Designing a minibinder for a Halolamina PH domain-containing protein

The target is a PH domain-containing protein from Halolamina, possibly one domain of it: MVRRTEETEERVDSRPSDSDKQGWIATLEELHALAEERRADGWTVLTTQAGDTAPVPPETGDTDRFGLVHVVPGDDADELTELLADGTIDEFEAYRRTVNATCFLITELRDTERRECVLVATAYDLGEADALASHAADVGHIYTRIRRLDGTPVAEIRHEAYEKLLPASTTE

The starting design is a 64-residue minibinder: MSRFLSDEDIERLASRLPRRPSLEAIQRLYREVGVDEDEFFLILSYIRNGGDFELAYALYRRRR

Predicted complex (target, then binder):
């Protein structure tokens, strides 16, 4: 009888250091400062803190939707769905800072016609992004994907200037 | 502020995930726990903040 092997990967100790905690606090301070600045400039702003972000290369996810996948709170997902129902994201910007092996990232998604923007704050592990970064270098783009905890898709935005979201691969 | 999971329950559940869990692992645990979406995000915040309940709770409440 062939038994399915239960796969239990050894976990890397990933408890955040004091500098990682400070990096996250600084990221949230920047998130709020950006939101205030945009609102003062006449933008409607939705901010969200992703509860988790996974770099997803083609082989571990859908081949067509490789990128950074953010899981966001349900209230934010609802607001984002309403914002995107009548609009089109046509510009993006990224603000990132690396501390140790952690990339702290704010992704700004803009609808310039409606003057609406979404700011997504997150952190992801650079060591888990190598496969995605290598694939992005080959094809020239990645996606930002936003979803709910239950997997319901909320948004999917293709990025040509993917390097704003990912540091260059260090292989080669 | 009312929570349905004790601090001990949050610690136990968080220990089943690495710091940056896969999407499948998050979905599996969410379905297993059976708490509402917002309460589950408190578990995720706890993991990100190194098991610091005071910080996790404060930062989660300021997300808006």
């Amino acid at each position: 009888m062939v038994r399915r092997t239960e796969e239990t990967e050894e976990r890397v100790d990933s408890r955040p250091s004091d500098s990682d905690k400070q990096g996250w606090i600084a990221t949230l301070e920047e998130l709020h400062a950006l939101a205030e600045e945009r609102r003062a400039d006449g933008w409607t702003v939705l901010t969200t803190q992703a509860g988790d972000t996974a770099p997803v290369p083609p082989e571990t996810g859908d081949t067509d939707r490789f990128g950074l996948v953010h899981v966001v709170p349900g209230d934010d997902a609802d607001e984002l769905t309403e914002l995107l129902a009548d609009g089109t994201i046509d510009e993006f910007e990224a603000y990132r800072r690396t501390v140790n092996a952690t990339c702290f990232l704010i992704t700004e998604l803009r609808d310039t016609e409606r003057r609406e923007c979404v700011l997504v704050a997150t952190a992801y592990d650079l060591g888990e992004a190598d496969a995605l970064a290598s694939h992005a270098a080959d094809v020239g783009h990645i996606y930002t994907r936003i979803r709910r905890l239950d997997g319901t898709p909320v948004a999917e935005i293709r990025h040509e200037a993917y390097e704003k979201l990912l540091p260059a691969s260090t292989t080669e | 502020m009312s929570r349905f999971l004790s601090d001990e329950d949050i610690e136990r559940l968080a220990s089943r995930l690495p710091r940056r869990p896969s999407l499948e692992a998050i979905q599996r645990l969410y379905r297993e726990v059976g708490v509402d979406e917002d309460e589950f995000f408190l578990i995720l915040s706890y993991i990100r903040n190194g098991g610091d309940f005071e910080l996790a709770y404060a930062l989660y409440r300021r997300r808006r």

The site on the target includes a strand surface (Gly51, Asp52, Val69, Val71, Ala123 to Asp125), a helical patch (Trp24, Ile25, Leu28), and loop residues such as Pro73, Leu149 and Asp150. All structures and binding outcomes here come from a prediction model, not from experiment. Each variant is compared with the reference, the best design up to that point, beginning with the starting design.

What does R20E/R62K do? Prediction: the variant scores about level with the reference, which stays. The binder's loop residue Arg20 only grazes the target around Asp125, whereas Glu20 packs against that aspartate, bringing like charges together. Lys62 gives up a faint touch on the target's His32, and the binder's Arg64 loses its salt bridge to the target's Asp76. Apparently these charge interactions matter little here.

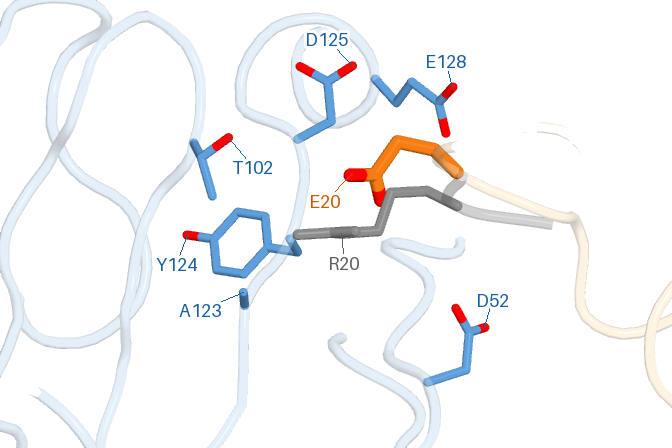
R20E near the target's Asp52, Asp125 and Glu128, with the old side chain gray, the new one orange and target residues blue. Each close-up shows one of several predicted models, with close polar atoms joined by dashes; the description keeps to bonds found in a majority of the models.

How does L17F/R48Y compare? Prediction: it is expected to be a weaker binder. Arg48, in the binder's helix 3, packs against the target's Trp24 and hydrogen bonds to the backbone of Ala50. Tyr48 trades both for a hydrogen bond to the target's Asp52, and the binder's Glu37 loses its salt bridge. Phe17 merely brushes the target's Ser14. Position 48 is the likelier cause, though the mutations are not separated.

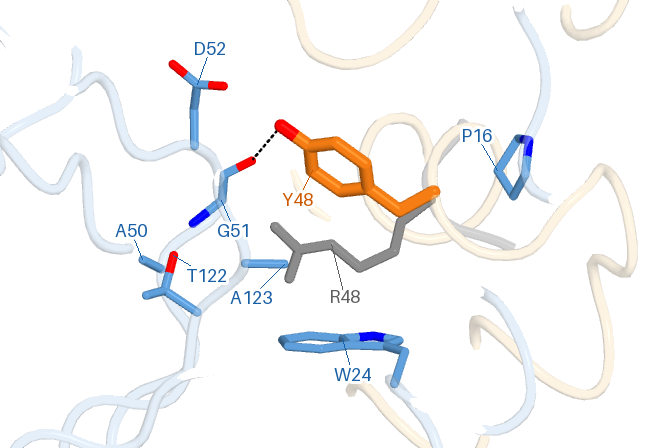
R48Y beside the target's Trp24, Ala50 and Asp52.

What happens with E37L? Prediction: the mutation is expected to hurt badly. Glu37, in the binder's helix 3, forms a salt bridge with the target's Arg148 and rests on Leu149. With leucine, the binder can no longer be placed confidently. Leucine offers greasy contact but cannot accept hydrogen bonds, which suggests that this spot needs a polar group.

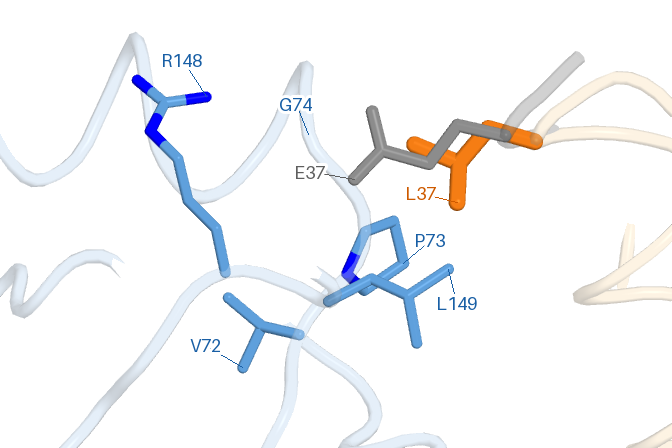
E37L with the target's Gly74, Arg148 and Leu149.

And E37D? Prediction: it scores above the reference and replaces it. Aspartate keeps the negative charge on a side chain one carbon shorter. It leaves the target's Arg148 and Leu149 and hydrogen bonds to the backbone of Gly74, while the binder's Arg20 gains packing and a salt bridge with the target's Asp125. A short carboxylate held against the backbone may fix the helix better than a flexible salt bridge does.

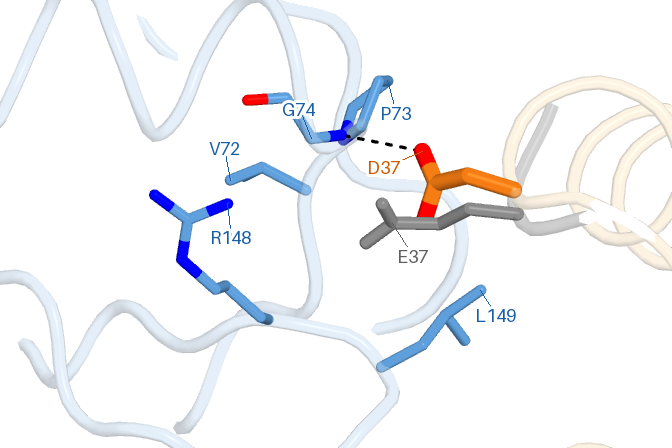
E37D with the target's Pro73, Gly74 and Arg148.

Where does P21L/D37R land? Prediction: far below the reference, with no reliable binding arrangement. Arginine removes the carboxylate that bonds to the target's Gly74 and reverses the charge. Leucine replaces a rigid proline in the binder's loop that lightly touches the target's Asp52. Either mutation could be responsible.

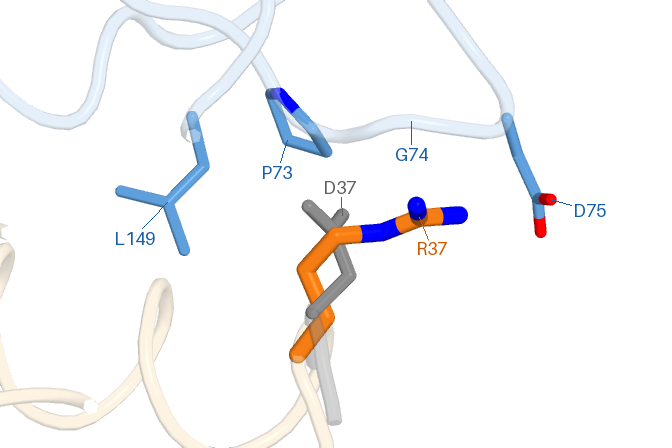
D37R near the target's Pro73, Gly74 and Asp75.

What is the effect of R48K? Prediction: the variant is expected to be a much weaker binder. Lys48 still packs against the target's Trp24, but the hydrogen bond to the Ala50 backbone disappears, as does the salt bridge from the binder's Arg20 to the target's Asp125. Positive charge alone seems insufficient, since lysine lacks arginine's flat guanidinium group with its several hydrogen bond donors.

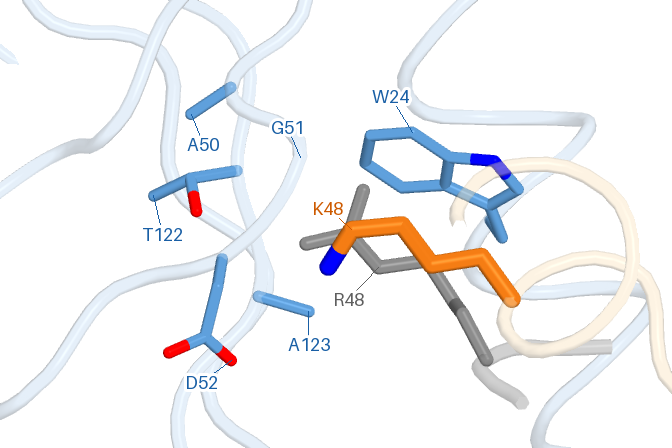
R48K beside the target's Trp24, Ala50 and Gly51.

How does R64Y fare? Prediction: it is expected to hurt greatly. In the current reference, the binder's last residue has no lasting contact with the target, and tyrosine makes none either. The binder's Asp37 gains packing on the target's Leu149, but the contacts do not explain the drop.

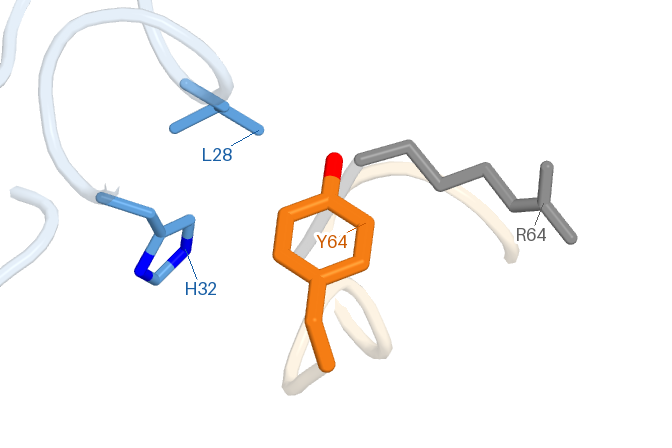
R64Y near the target's Leu28 and His32, with the old binder laid onto the new pose.

What about R48H? Prediction: this variant scores far below the reference. His48 hydrogen bonds to the target's Asp52 and the backbone of Gly51, but loses Trp24 and Ala50. The binder's Leu59 also loses a backbone hydrogen bond to the target's Gln49, and new packing by the binder's Leu23 and Asp37 does not compensate. Of the residues tried at 48, only arginine both lies against the target's Trp24 and bonds to Ala50, so that combination may be what counts.

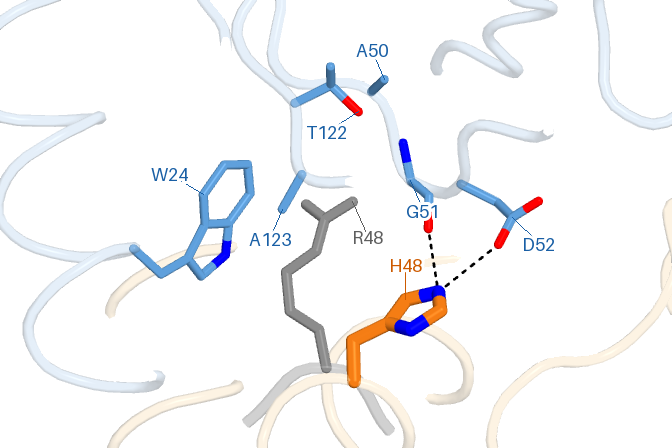
R48H among the target's Trp24, Ala50, Gly51 and Asp52.

What comes of F41I/L59I? Prediction: a much weaker binder is expected. Phe41, in the binder's helix 3, covers the target's Gly51, Val71, Val72, Pro73 and Leu149, and the smaller isoleucine no longer reaches the valines. In helix 4, Ile59 shifts onto the target's Trp24, giving up Ile25, Leu28 and the backbone bond to Gln49, although the binder's Arg62 now meets that leucine. Both positions remain hydrophobic, so shape is probably the problem, at either or both.

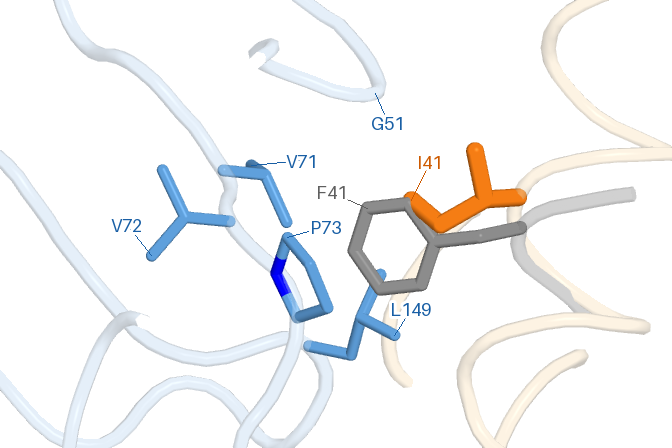
F41I against the target's Gly51, Val71, Val72, Pro73 and Leu149.

What does F40Y change? Prediction: it is expected to hurt severely, and the model finds no convincing complex. Phe40, in the binder's helix 3, packs against the target's Leu149. Tyrosine adds only a hydroxyl, which may lack room or a hydrogen bond partner in this nonpolar contact.

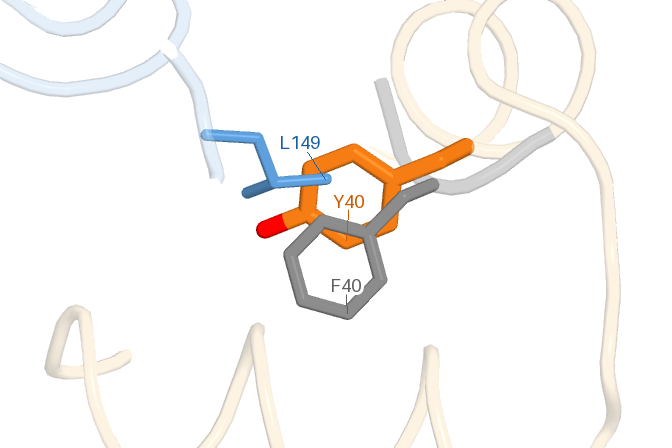
F40Y next to the target's Leu149.

How does R19S compare? Prediction: it is expected to make little difference, and the reference stays. Arg19, in the binder's loop, only skims the target's Ser14 and Arg15 in this reference. Ser19 hydrogen bonds to the backbone of that serine, and the binder's Gln27 gains a bond to the backbone of the target's Leu149. Added hydrogen bonds need not bring a gain, perhaps because they merely replace bonds to water.

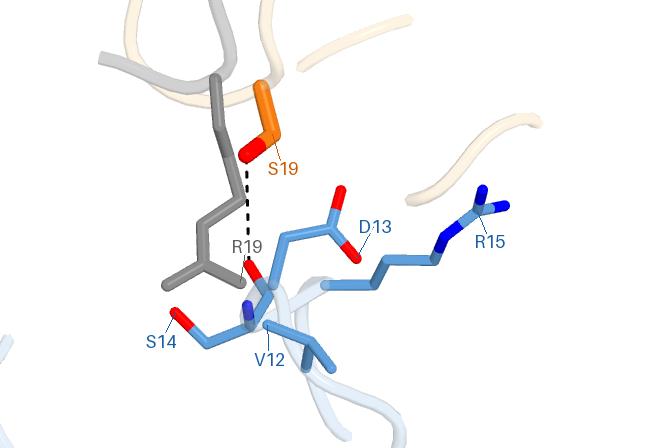
R19S near the target's Ser14 and Arg15.

What happens with R20F? Prediction: the variant is expected to be a stronger binder and becomes the reference. Arg20 packs on the target's Asp125 and Glu128 and forms a salt bridge with the former. Phe20 instead lies across the target's Thr102, Ala123, Tyr124 and Asp125. The binder's Arg19 gains contacts with the target's Asp20 and Thr102, and the binder's Arg48 adds a bond to the target's Gly51 backbone. Together with the earlier tolerance of glutamate, this suggests that covering the surface matters more than charge at position 20.

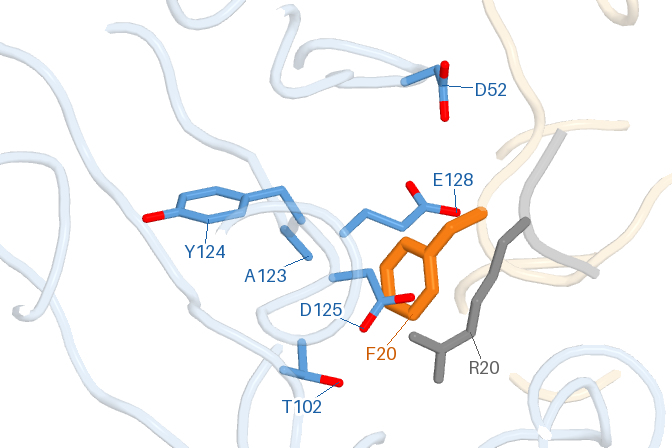
R20F with the target's Thr102, Ala123, Tyr124 and Asp125.

How does Y30L fare? Prediction: it scores far below the reference. Tyr30, in the binder's helix 2, packs on the target's Leu149, and with leucine the binder's position becomes uncertain. The shorter side chain may not replace the ring's reach and broad face, though loss of the hydroxyl could also matter.

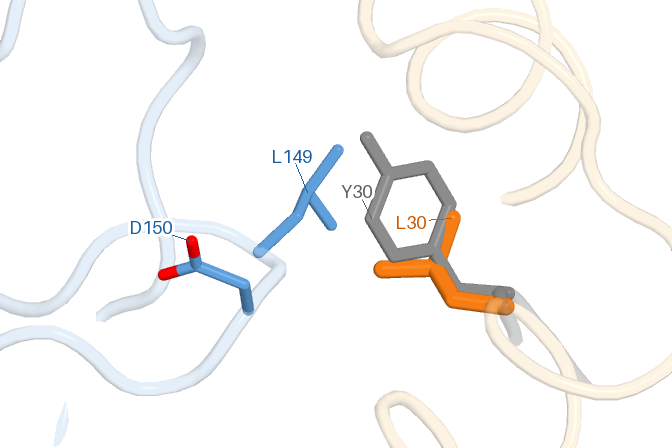
Y30L beside the target's Leu149 and Asp150.

And F40L? Prediction: this variant is expected to be a far weaker binder, with no dependable placement on the target. Leucine keeps position 40 hydrophobic but offers less surface to the target's Leu149. Since tyrosine is also rejected, the position appears to need both the size and the nonpolar tip of phenylalanine.

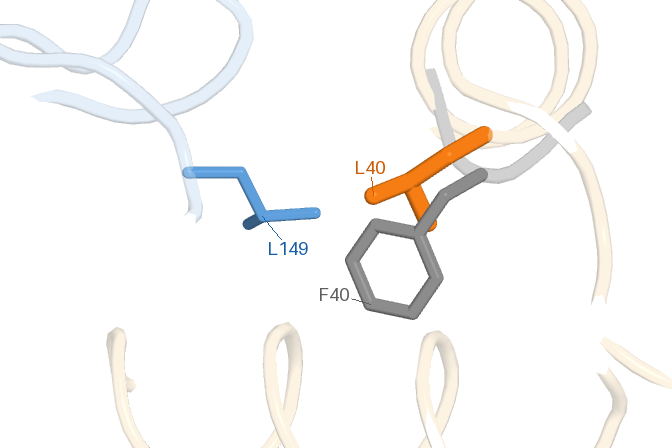
F40L next to the target's Leu149.

What is the effect of I26K? Prediction: it is expected to hurt badly, leaving no well-defined complex. Ile26, in the binder's helix 2, packs against the target's Asp52. Lysine might seem a natural partner for that acid, but the existing contact is one of packing, and a long, charged side chain probably fills the space poorly.

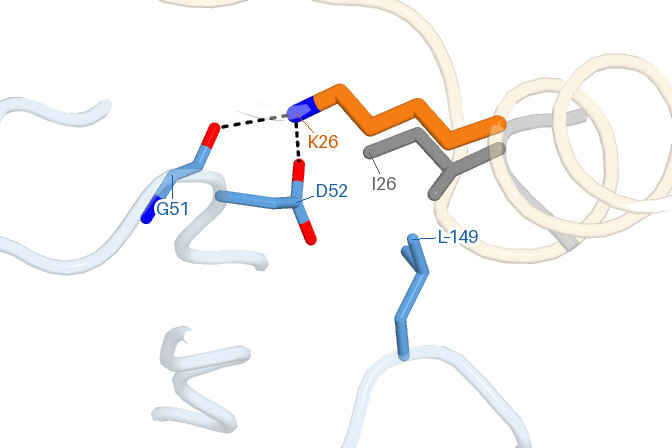
I26K near the target's Gly51, Asp52 and Leu149.

Where does P18N/L23W land? Prediction: below the reference. Leu23, near the start of the binder's helix 2, sits on the target's Ala54, Val69 and Arg147. Trp23 keeps Arg147 but swings toward Val71, Leu149 and Gly151, and the binder's Arg48 gains packing on the target's Ala123. Asn18 barely reaches the target's Arg11, where proline had no stable contact. Leaving the Ala54 and Val69 patch may be costly, but so may loosening the binder's loop.

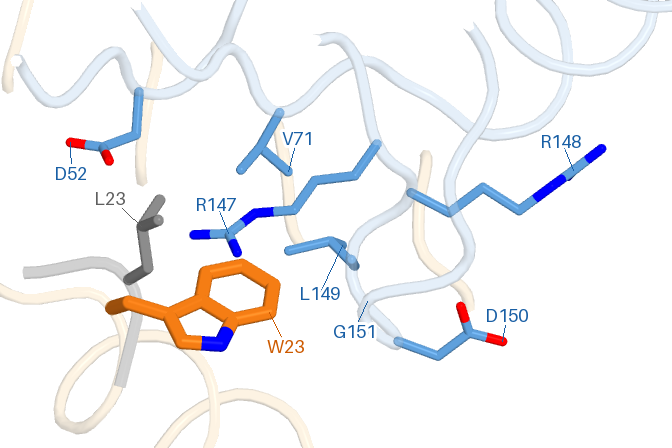
L23W with the target's Val71, Arg147, Leu149 and Gly151.

What does P21L/F41L do? Prediction: the variant is expected to be a much weaker binder, and it cannot be positioned with confidence. The binder's Pro21 now packs on the target's Asp52, while its Phe41 spans the patch from Gly51 to Pro73 and Leu149. Leucine removes the loop's constraint at one position and the broad ring at the other. Neither mutation is tested alone, so the blame cannot be divided.

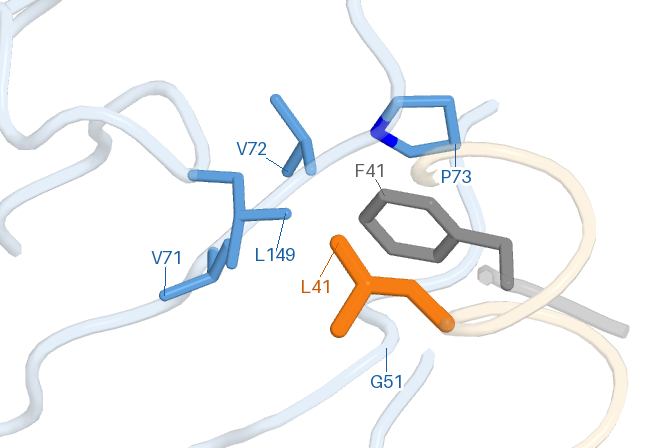
F41L against the target's Gly51, Val71, Pro73 and Leu149.

What about L23P/R62N? Prediction: the pair is expected to help, and the variant becomes the reference. Pro23 keeps the target's Ala54 and Val69 but releases Arg147. Proline is often well accommodated in a helix's first turn and may steady this one. Asn62 just touches the target's His32, where arginine had no lasting contact. The binder's Tyr30 gains packing on the target's Asp150, while its Arg19, Phe20 and Arg63 each lose some packing. Position 23 is the more plausible source of the gain, but it is not isolated.

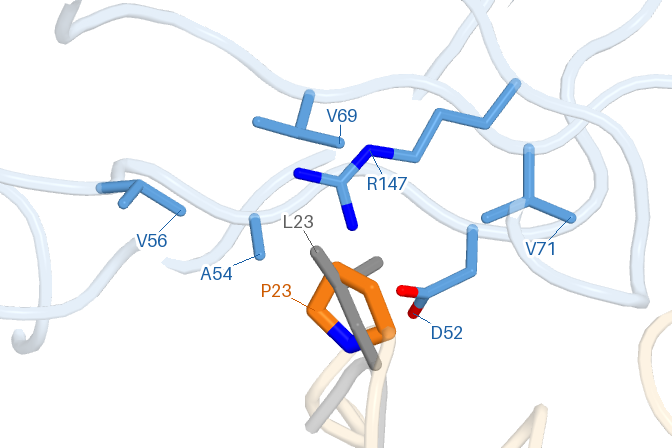
L23P with the target's Ala54, Val69 and Arg147.

This last reference is the best design overall. It carries R20F/L23P/E37D/R62N, scores far above the start and has a confidently predicted interface.

Its sequence is: MSRFLSDEDIERLASRLPRFPSPEAIQRLYREVGVDDDEFFLILSYIRNGGDFELAYALYRNRR

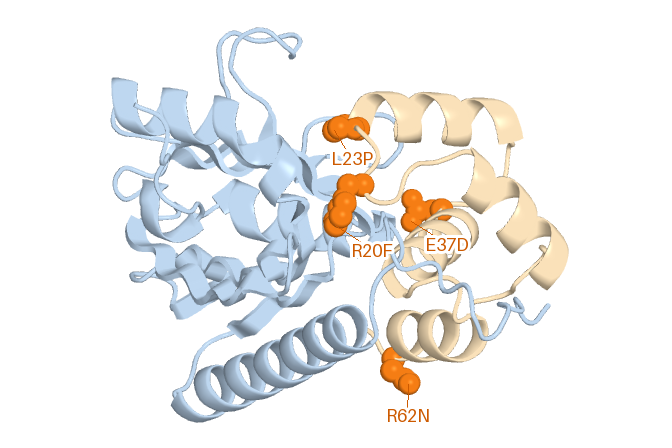
The final complex, with the target pale blue, the binder pale orange and side chains that differ from the start as orange spheres.

The predictions favor aromatic binder residues around the target's Leu149: Tyr30, Phe40 and, on evidence from paired mutations only, Phe41, which also covers Val71 to Pro73. They favor isoleucine at 26 against the target's Asp52, a short acid at 37 for the Gly74 backbone, and arginine at 48 to pack on Trp24 and bond to the Ala50 backbone. Binder position 20 does best with a flat ring over the target's Tyr124 and Asp125. More tentatively, they favor a compact residue at 23 over the target's Ala54 and Val69, with the binder's Pro21 and Leu59 retained.

Positions 19 and 62 appear more tolerant, while the binder's Arg64 is best kept despite its lack of steady contact. The predictions argue against shrinking the aromatic residues, adding a hydroxyl at 40, removing the acid at 37, putting lysine at 26, or replacing Arg48, even with another positive side chain.